# Substitutions in a minibinder against a ClpX-type ZB domain-containing protein

The target was a ClpX-type ZB domain-containing protein from Phycisphaerae.

Target sequence: MNEENATPQDFLCDFCEACWGEDRPMVEGHRGSLICGRCLTLAFDALWNRGQGVPRPETEVCIMCLSPNDDPVWISPARDTARICKRCAKQSAVMLERDKDCGWKRPML

Starting binder sequence: RTVEMTLAEAVEYLRTVDGVRATLRIDGDDERYTGWARLSDTGSKLLLFARDPDGRARLFQYYADQLEAYPDLRFIADTN

Folding the sequences together gives this model.
Amino acid sequence: MNEENATPQDFLCDFCEACWGEDRPMVEGHRGSLICGRCLTLAFDALWNRGQGVPRPETEVCIMCLSPNDDPVWISPARDTARICKRCAKQSAVMLERDKDCGWKRPML
Amino acid sequence: RTVEMTLAEAVEYLRTVDGVRATLRIDGDDERYTGWARLSDTGSKLLLFARDPDGRARLFQYYADQLEAYPDLRFIADTN
Repeated sequence: MNEENATPQDFLCDFCEACWGEDRPMVEGHRGSLICGRCLTLAFDALWNRGQGVPRPETEVCIMCLSPNDDPVWISPARDTARICKRCAKQSAVMLERDKDCGWKRPML
Repeated sequence: RTVEMTLAEAVEYLRTVDGVRATLRIDGDDERYTGWARLSDTGSKLLLFARDPDGRARLFQYYADQLEAYPDLRFIADTN
């Protein structure tokens, strides 16, 4: 088994399961979770622009920071175990806007 | 053979090869992440496609114009 030569196809967005690619930038969370730019657009828009975050389920945490904070979360419609809190969505947006290859920008209302 | 370098040196090294097996470590920390390292297609990012000891995929990305933020990181290239 050659675990040392992981390929891009092994790296999936935890929110939609799409593979990493040059056209699909990602941000890594605390234990290796990944959110791609397309999912981050949806999460940021819901949480910061439209106020559509939901209370975090008591037994669940944001998969990006793994912290039981009181921030509202966005839950992926594609994977209901994948949730990102409001502060992590903003921090991820700051990080991804630094990616000069893809030109990703947080959505504006 | 392995060659240890800073991230800045690693970006310059990676401009000369298509990729290399490499290990990322933090000075003073025992954790190491080994995988395949290369630059993104435009050369703007150092990418490391690694696995942790449990086999979980770990993607590390460092922007070539912001490397001063990571003075403690060491890049260990397997040049064999």

All structures and outcomes here came from computational predictions of the interface, not from measurements.

## Trial 1: L59K

L59K, in the binder's fifth strand, gave a predicted loss. Leu59 had rested against the target's Phe11, Trp20 and Leu34, whereas the lysine variant could not be placed reliably. A charge probably suited this hydrophobic patch poorly. The starting design remained the baseline.

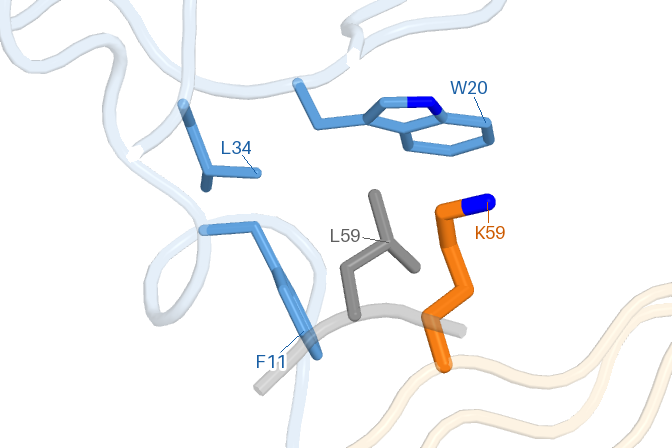
L59K, with the old side chain in gray, the new one in orange, and target residues Phe11, Trp20 and Leu34 in blue. Each close-up shows one of several predicted models, with close polar atoms joined by dashes; only those that persist from model to model count as bonds in the text.

## Trial 2: F49V

F49V, in the fourth strand, underperformed in silico and was dropped. Phe49 had contacted the target's Pro8, Phe11 and Trp20, but with valine the binding arrangement became uncertain. Valine may have been too short to reach across that surface.

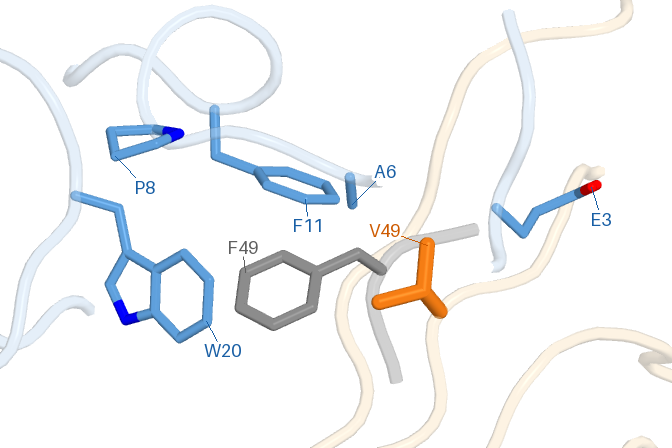
F49V with target residues Glu3, Ala6, Pro8, Phe11 and Trp20.

## Trial 3: D65Y

The loop substitution D65Y made little predicted difference and was not kept. Asp65's salt bridge to target Lys100 gave way to packing against that lysine and a hydrogen bond to the backbone of target Arg98, apparently an even trade.

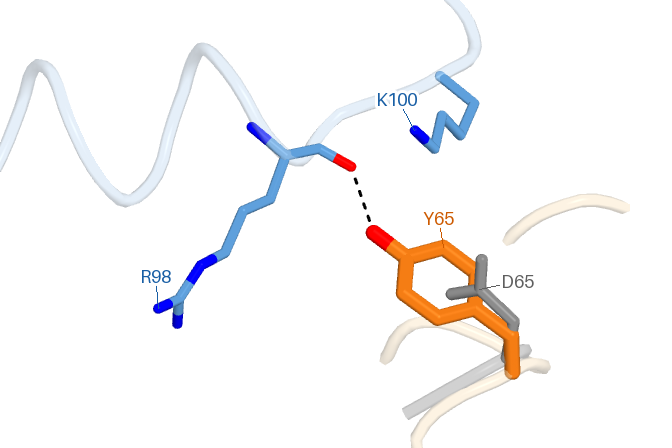
D65Y beside target residues Arg98 and Lys100.

## Trial 4: A50G

A50G, in the fourth strand, came out level with the baseline, which stayed in place. Alanine and glycine both only grazed the target's Ala6 and Phe11, so the methyl group probably contributed little.

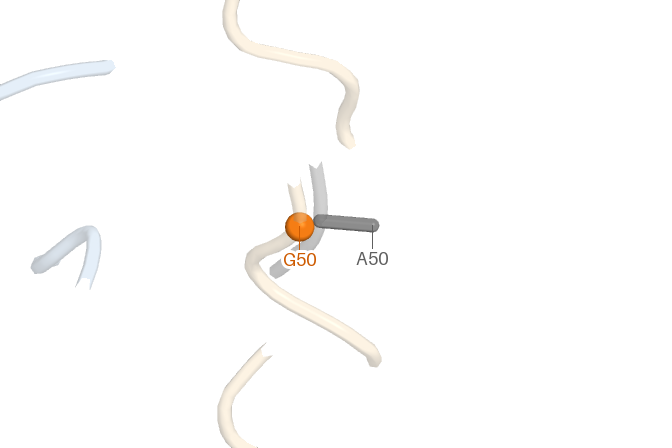
A50G, with no target residue near enough to be drawn.

## Trial 5: R21H

The prediction hardly moved with R21H, in the second strand, and arginine was retained. Arg21 had formed a salt bridge with target Glu4. Histidine instead touched Met1 and hydrogen-bonded to Asn5, suggesting that the target's N-terminal segment could accommodate either residue.

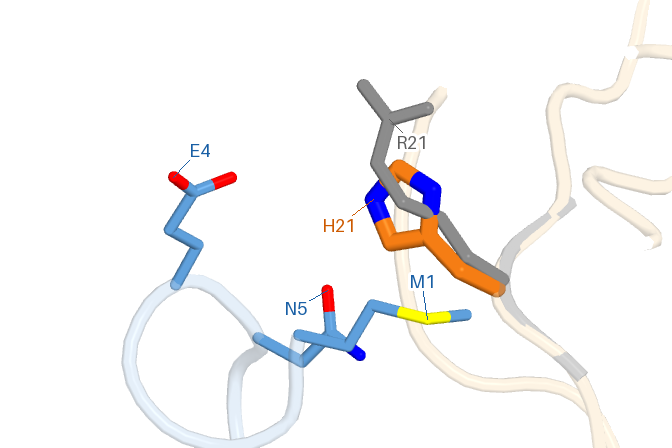
R21H with target residues Met1, Glu4 and Asn5.

## Trial 6: D41P

D41P, in a binder loop, brought a predicted gain and became the baseline. Asp41 had made a backbone hydrogen bond to target Glu22, but also held a negative charge beside it. Proline gave up the bond and kept the packing, while binder Thr42, Ser44 and Tyr63 added contacts with target Asp101, Lys100 and Met95, respectively. Relief of charge repulsion, a stiffer loop, or both could account for the gain.

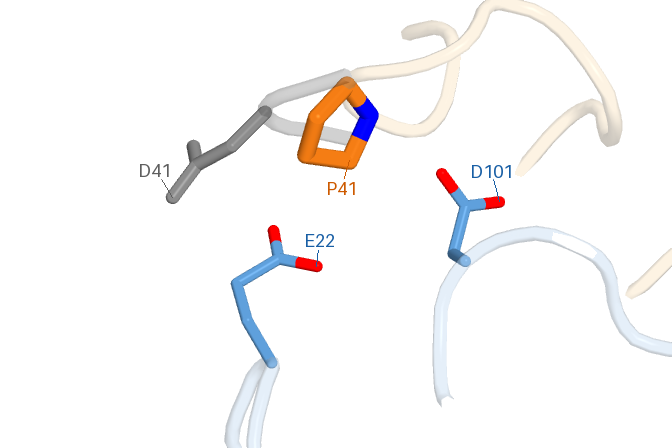
D41P near target residues Glu22 and Asp101.

## Trial 7: A57P

A57P, in the fifth strand, outperformed the baseline in silico and was carried forward with D41P. Alanine had touched target Phe11, and proline reached Asp10 as well. Binder Trp36 also settled against target Asn5. The proline ring plausibly offered more packing surface while restraining the backbone.

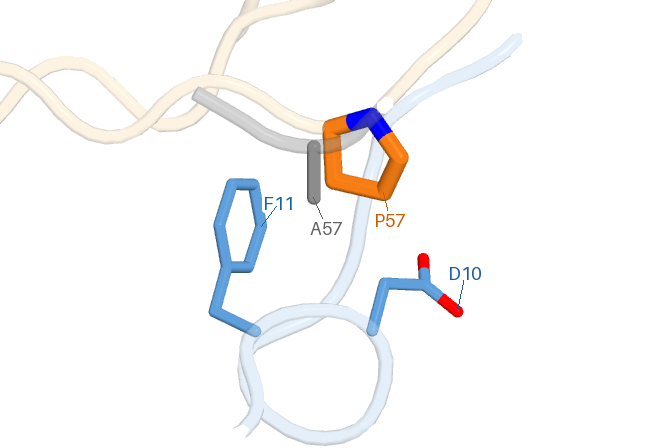
A57P with target residues Asp10 and Phe11.

## Trial 8: F49Y

F49Y produced a large predicted loss and was discarded. Tyrosine still met the target's Pro8 and Phe11 and added Ala6, but lost phenylalanine's contact with Trp20. Accommodating the hydroxyl may have shifted the ring within this largely nonpolar site.

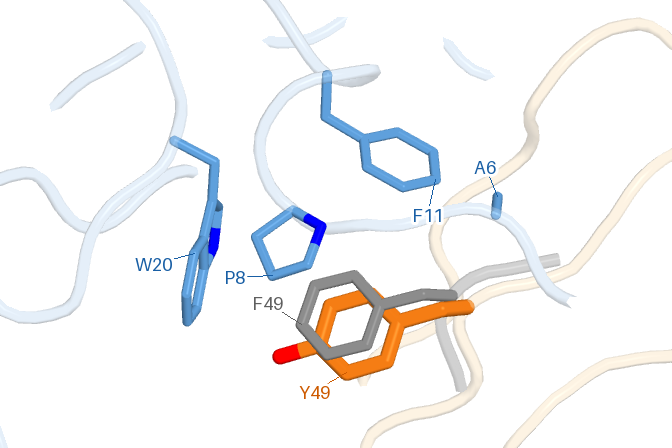
F49Y among target residues Ala6, Pro8, Phe11 and Trp20.

## Trial 9: F60H

F60H, in the fifth strand, fell far below the baseline in silico. Neither ring made much contact with target Glu28, but their binder neighbors changed: Arg58 left target Gly32 and formed a salt bridge with Glu28, while Gln61 lost its backbone hydrogen bond and packing with that glutamate. The harm may therefore have been indirect.

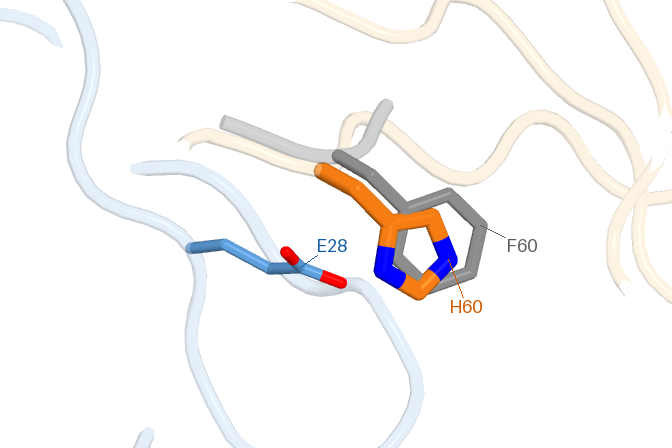
F60H beside target residue Glu28.

## Trial 10: Q61Y

A large predicted loss followed Q61Y, also in the fifth strand. Gln61 had hydrogen-bonded to the backbone of target Met26 and engaged Glu28 through packing and a backbone hydrogen bond. The tyrosine variant had no dependable placement, perhaps because a bulky ring could not reproduce the slender amide's bonding geometry.

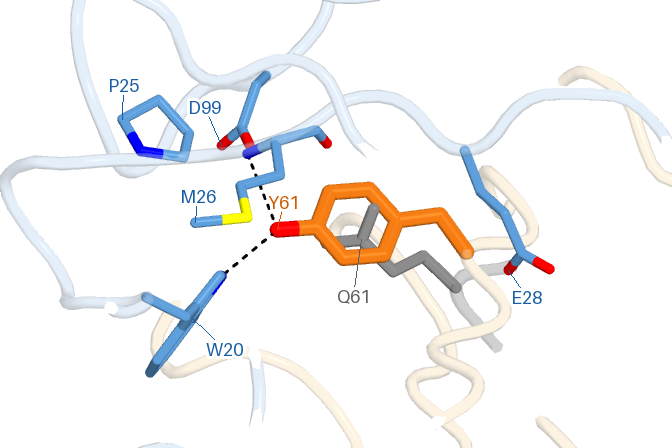
Q61Y with target residues Trp20, Pro25, Met26, Glu28 and Asp99.

## Trial 11: F49L

F49L yielded a predicted gain and joined both prolines in the baseline. Leucine preserved the contacts with target Pro8, Phe11 and Trp20 and extended them to Ala6 and Thr7. Binder Gln61 gained a hydrogen bond to target Glu28, although Arg38 and Pro41 let go of target Glu22. Longer than valine and more adaptable than an aromatic ring, leucine probably matched this surface more closely.

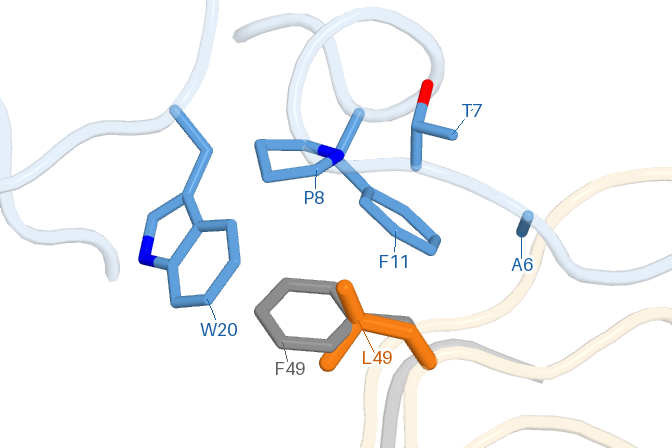
F49L among target residues Ala6, Thr7, Pro8, Phe11 and Trp20.

## Trial 12: T42S

T42S was essentially neutral in silico and was not adopted. Serine kept this loop position's backbone and side-chain hydrogen bonds to target Asp101 but lost the packing against it, suggesting that threonine's methyl group was dispensable.

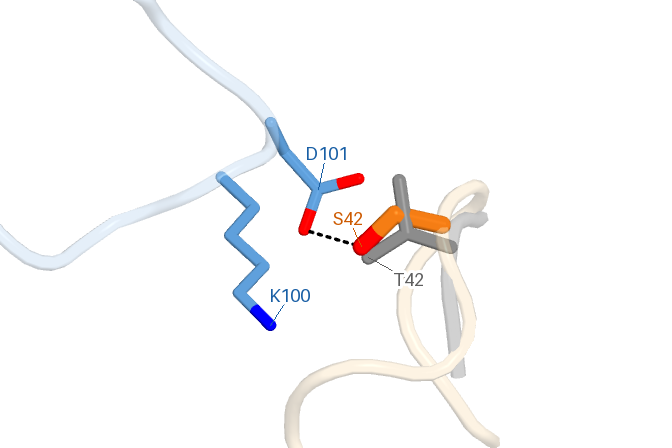
T42S with target residues Lys100 and Asp101.

## Trial 13: L59I

L59I underperformed by a wide margin in silico. Where leucine had nestled against the target's Phe11, Trp20 and Leu34, isoleucine gave no trustworthy model of the complex. The two are equal in size and similarly hydrophobic, so the position of the branch probably mattered.

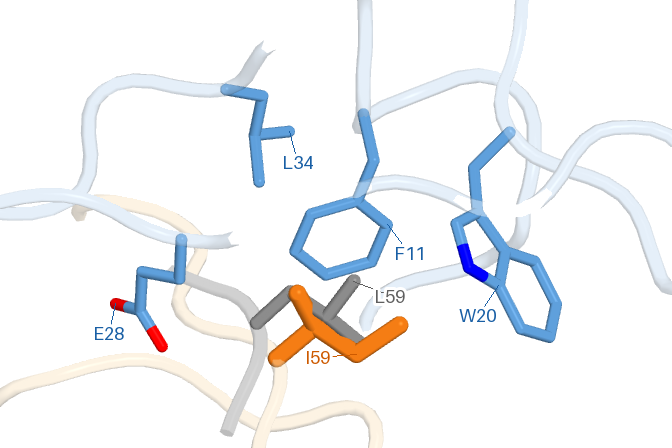
L59I with target residues Phe11, Trp20, Glu28 and Leu34.

## Trial 14: S40R

The loop substitution S40R led to a predicted loss. Serine's hydrogen bond to target Asp101 was replaced by packing there and a salt bridge to target Glu22. Meanwhile, binder Leu49 and Leu59 both lost contact with target Trp20. The longer side chain may have won its charge pair at the expense of the hydrophobic center.

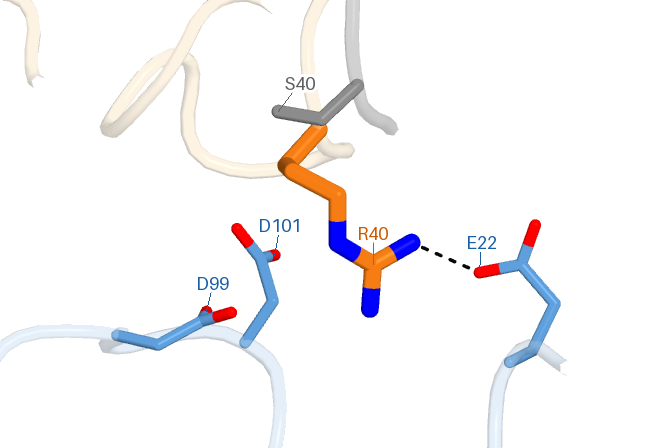
S40R near target residues Glu22, Asp99 and Asp101.

## Trial 15: G35E

G35E, in the third strand, caused a large predicted loss. Glycine had only brushed target Asn5, and glutamate found no stable partner. Elsewhere, target Glu28 switched from binder Gln61 to Arg58. The local contacts did not explain so large an effect.

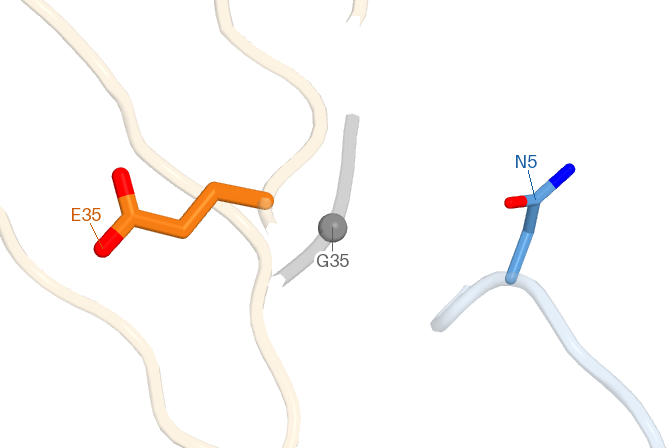
G35E beside target residue Asn5.

## Trial 16: L59S

With L59S, the design heavily underperformed the baseline in silico. Serine still touched the target's Phe11 and Trp20 but no longer reached Leu34, and binder Gln61 again lost target Glu28. A small polar side chain probably left the hydrophobic patch underfilled.

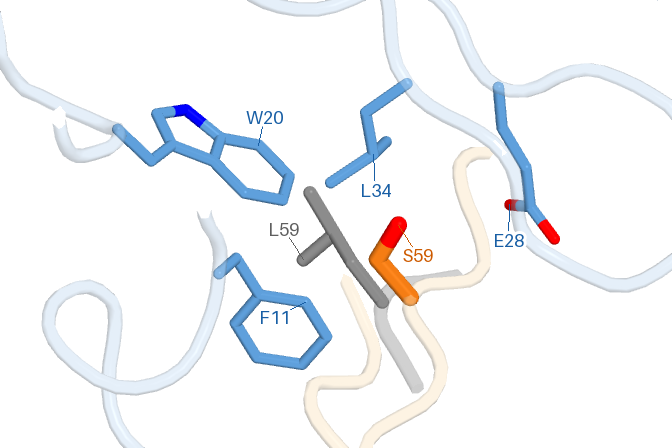
L59S with target residues Phe11, Trp20, Glu28 and Leu34.

## Trial 17: F60K

F60K left the prediction about where it was and was not kept. Phenylalanine had scarcely met target Glu28, whereas lysine lay against it and formed a salt bridge. As with F60H, binder Arg58 paired with Glu28 and Gln61 lost hold of it, so that rearrangement did not always bring a loss. Lysine's own salt bridge may have compensated.

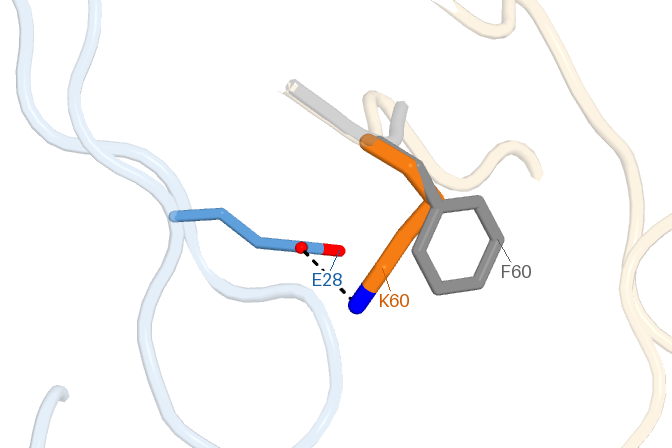
F60K beside target residue Glu28.

## The final design: D41P+F49L+A57P

The best design of the series carried D41P+F49L+A57P. It far outperformed the starting design in silico, and its interface was predicted with confidence.

Final binder sequence: RTVEMTLAEAVEYLRTVDGVRATLRIDGDDERYTGWARLSPTGSKLLLLARDPDGRPRLFQYYADQLEAYPDLRFIADTN

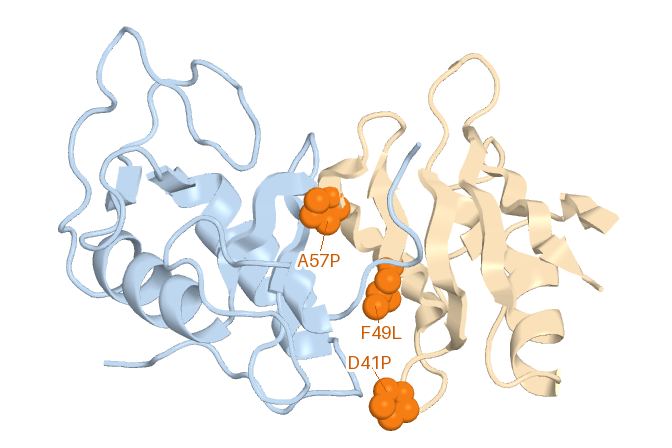
The whole final complex, with the target in pale blue, the binder in pale orange, and the side chains changed by D41P+F49L+A57P as orange spheres.

## What this target wants from a binder

The predictions favored a closely fitted hydrophobic center, with binder positions 49 and 59 covering the target's Phe11 and Trp20. Leucine was the best residue tried at both. Hydrophobicity alone was not enough, since valine at 49 and isoleucine at 59 lost ground, as did tyrosine at 49 and lysine or serine at 59. Proline at 57 extended the packing to target Asp10.

Around that center, the favored design used Gln61 to engage target Met26 and Glu28, and small hydroxyl-bearing residues at 40, 42 and 44 to hydrogen-bond with target Asp101, although position 44 was never varied. At 41, near target Glu22, proline was preferred to a negatively charged aspartate.

Binder positions 21, 50 and 65 tolerated the substitutions tried, and position 60 accepted phenylalanine or lysine. The predictions argued against histidine at 60, tyrosine at 61, glutamate in place of Gly35, and arginine at 40, whose new salt bridge came with lost packing on the target's Trp20.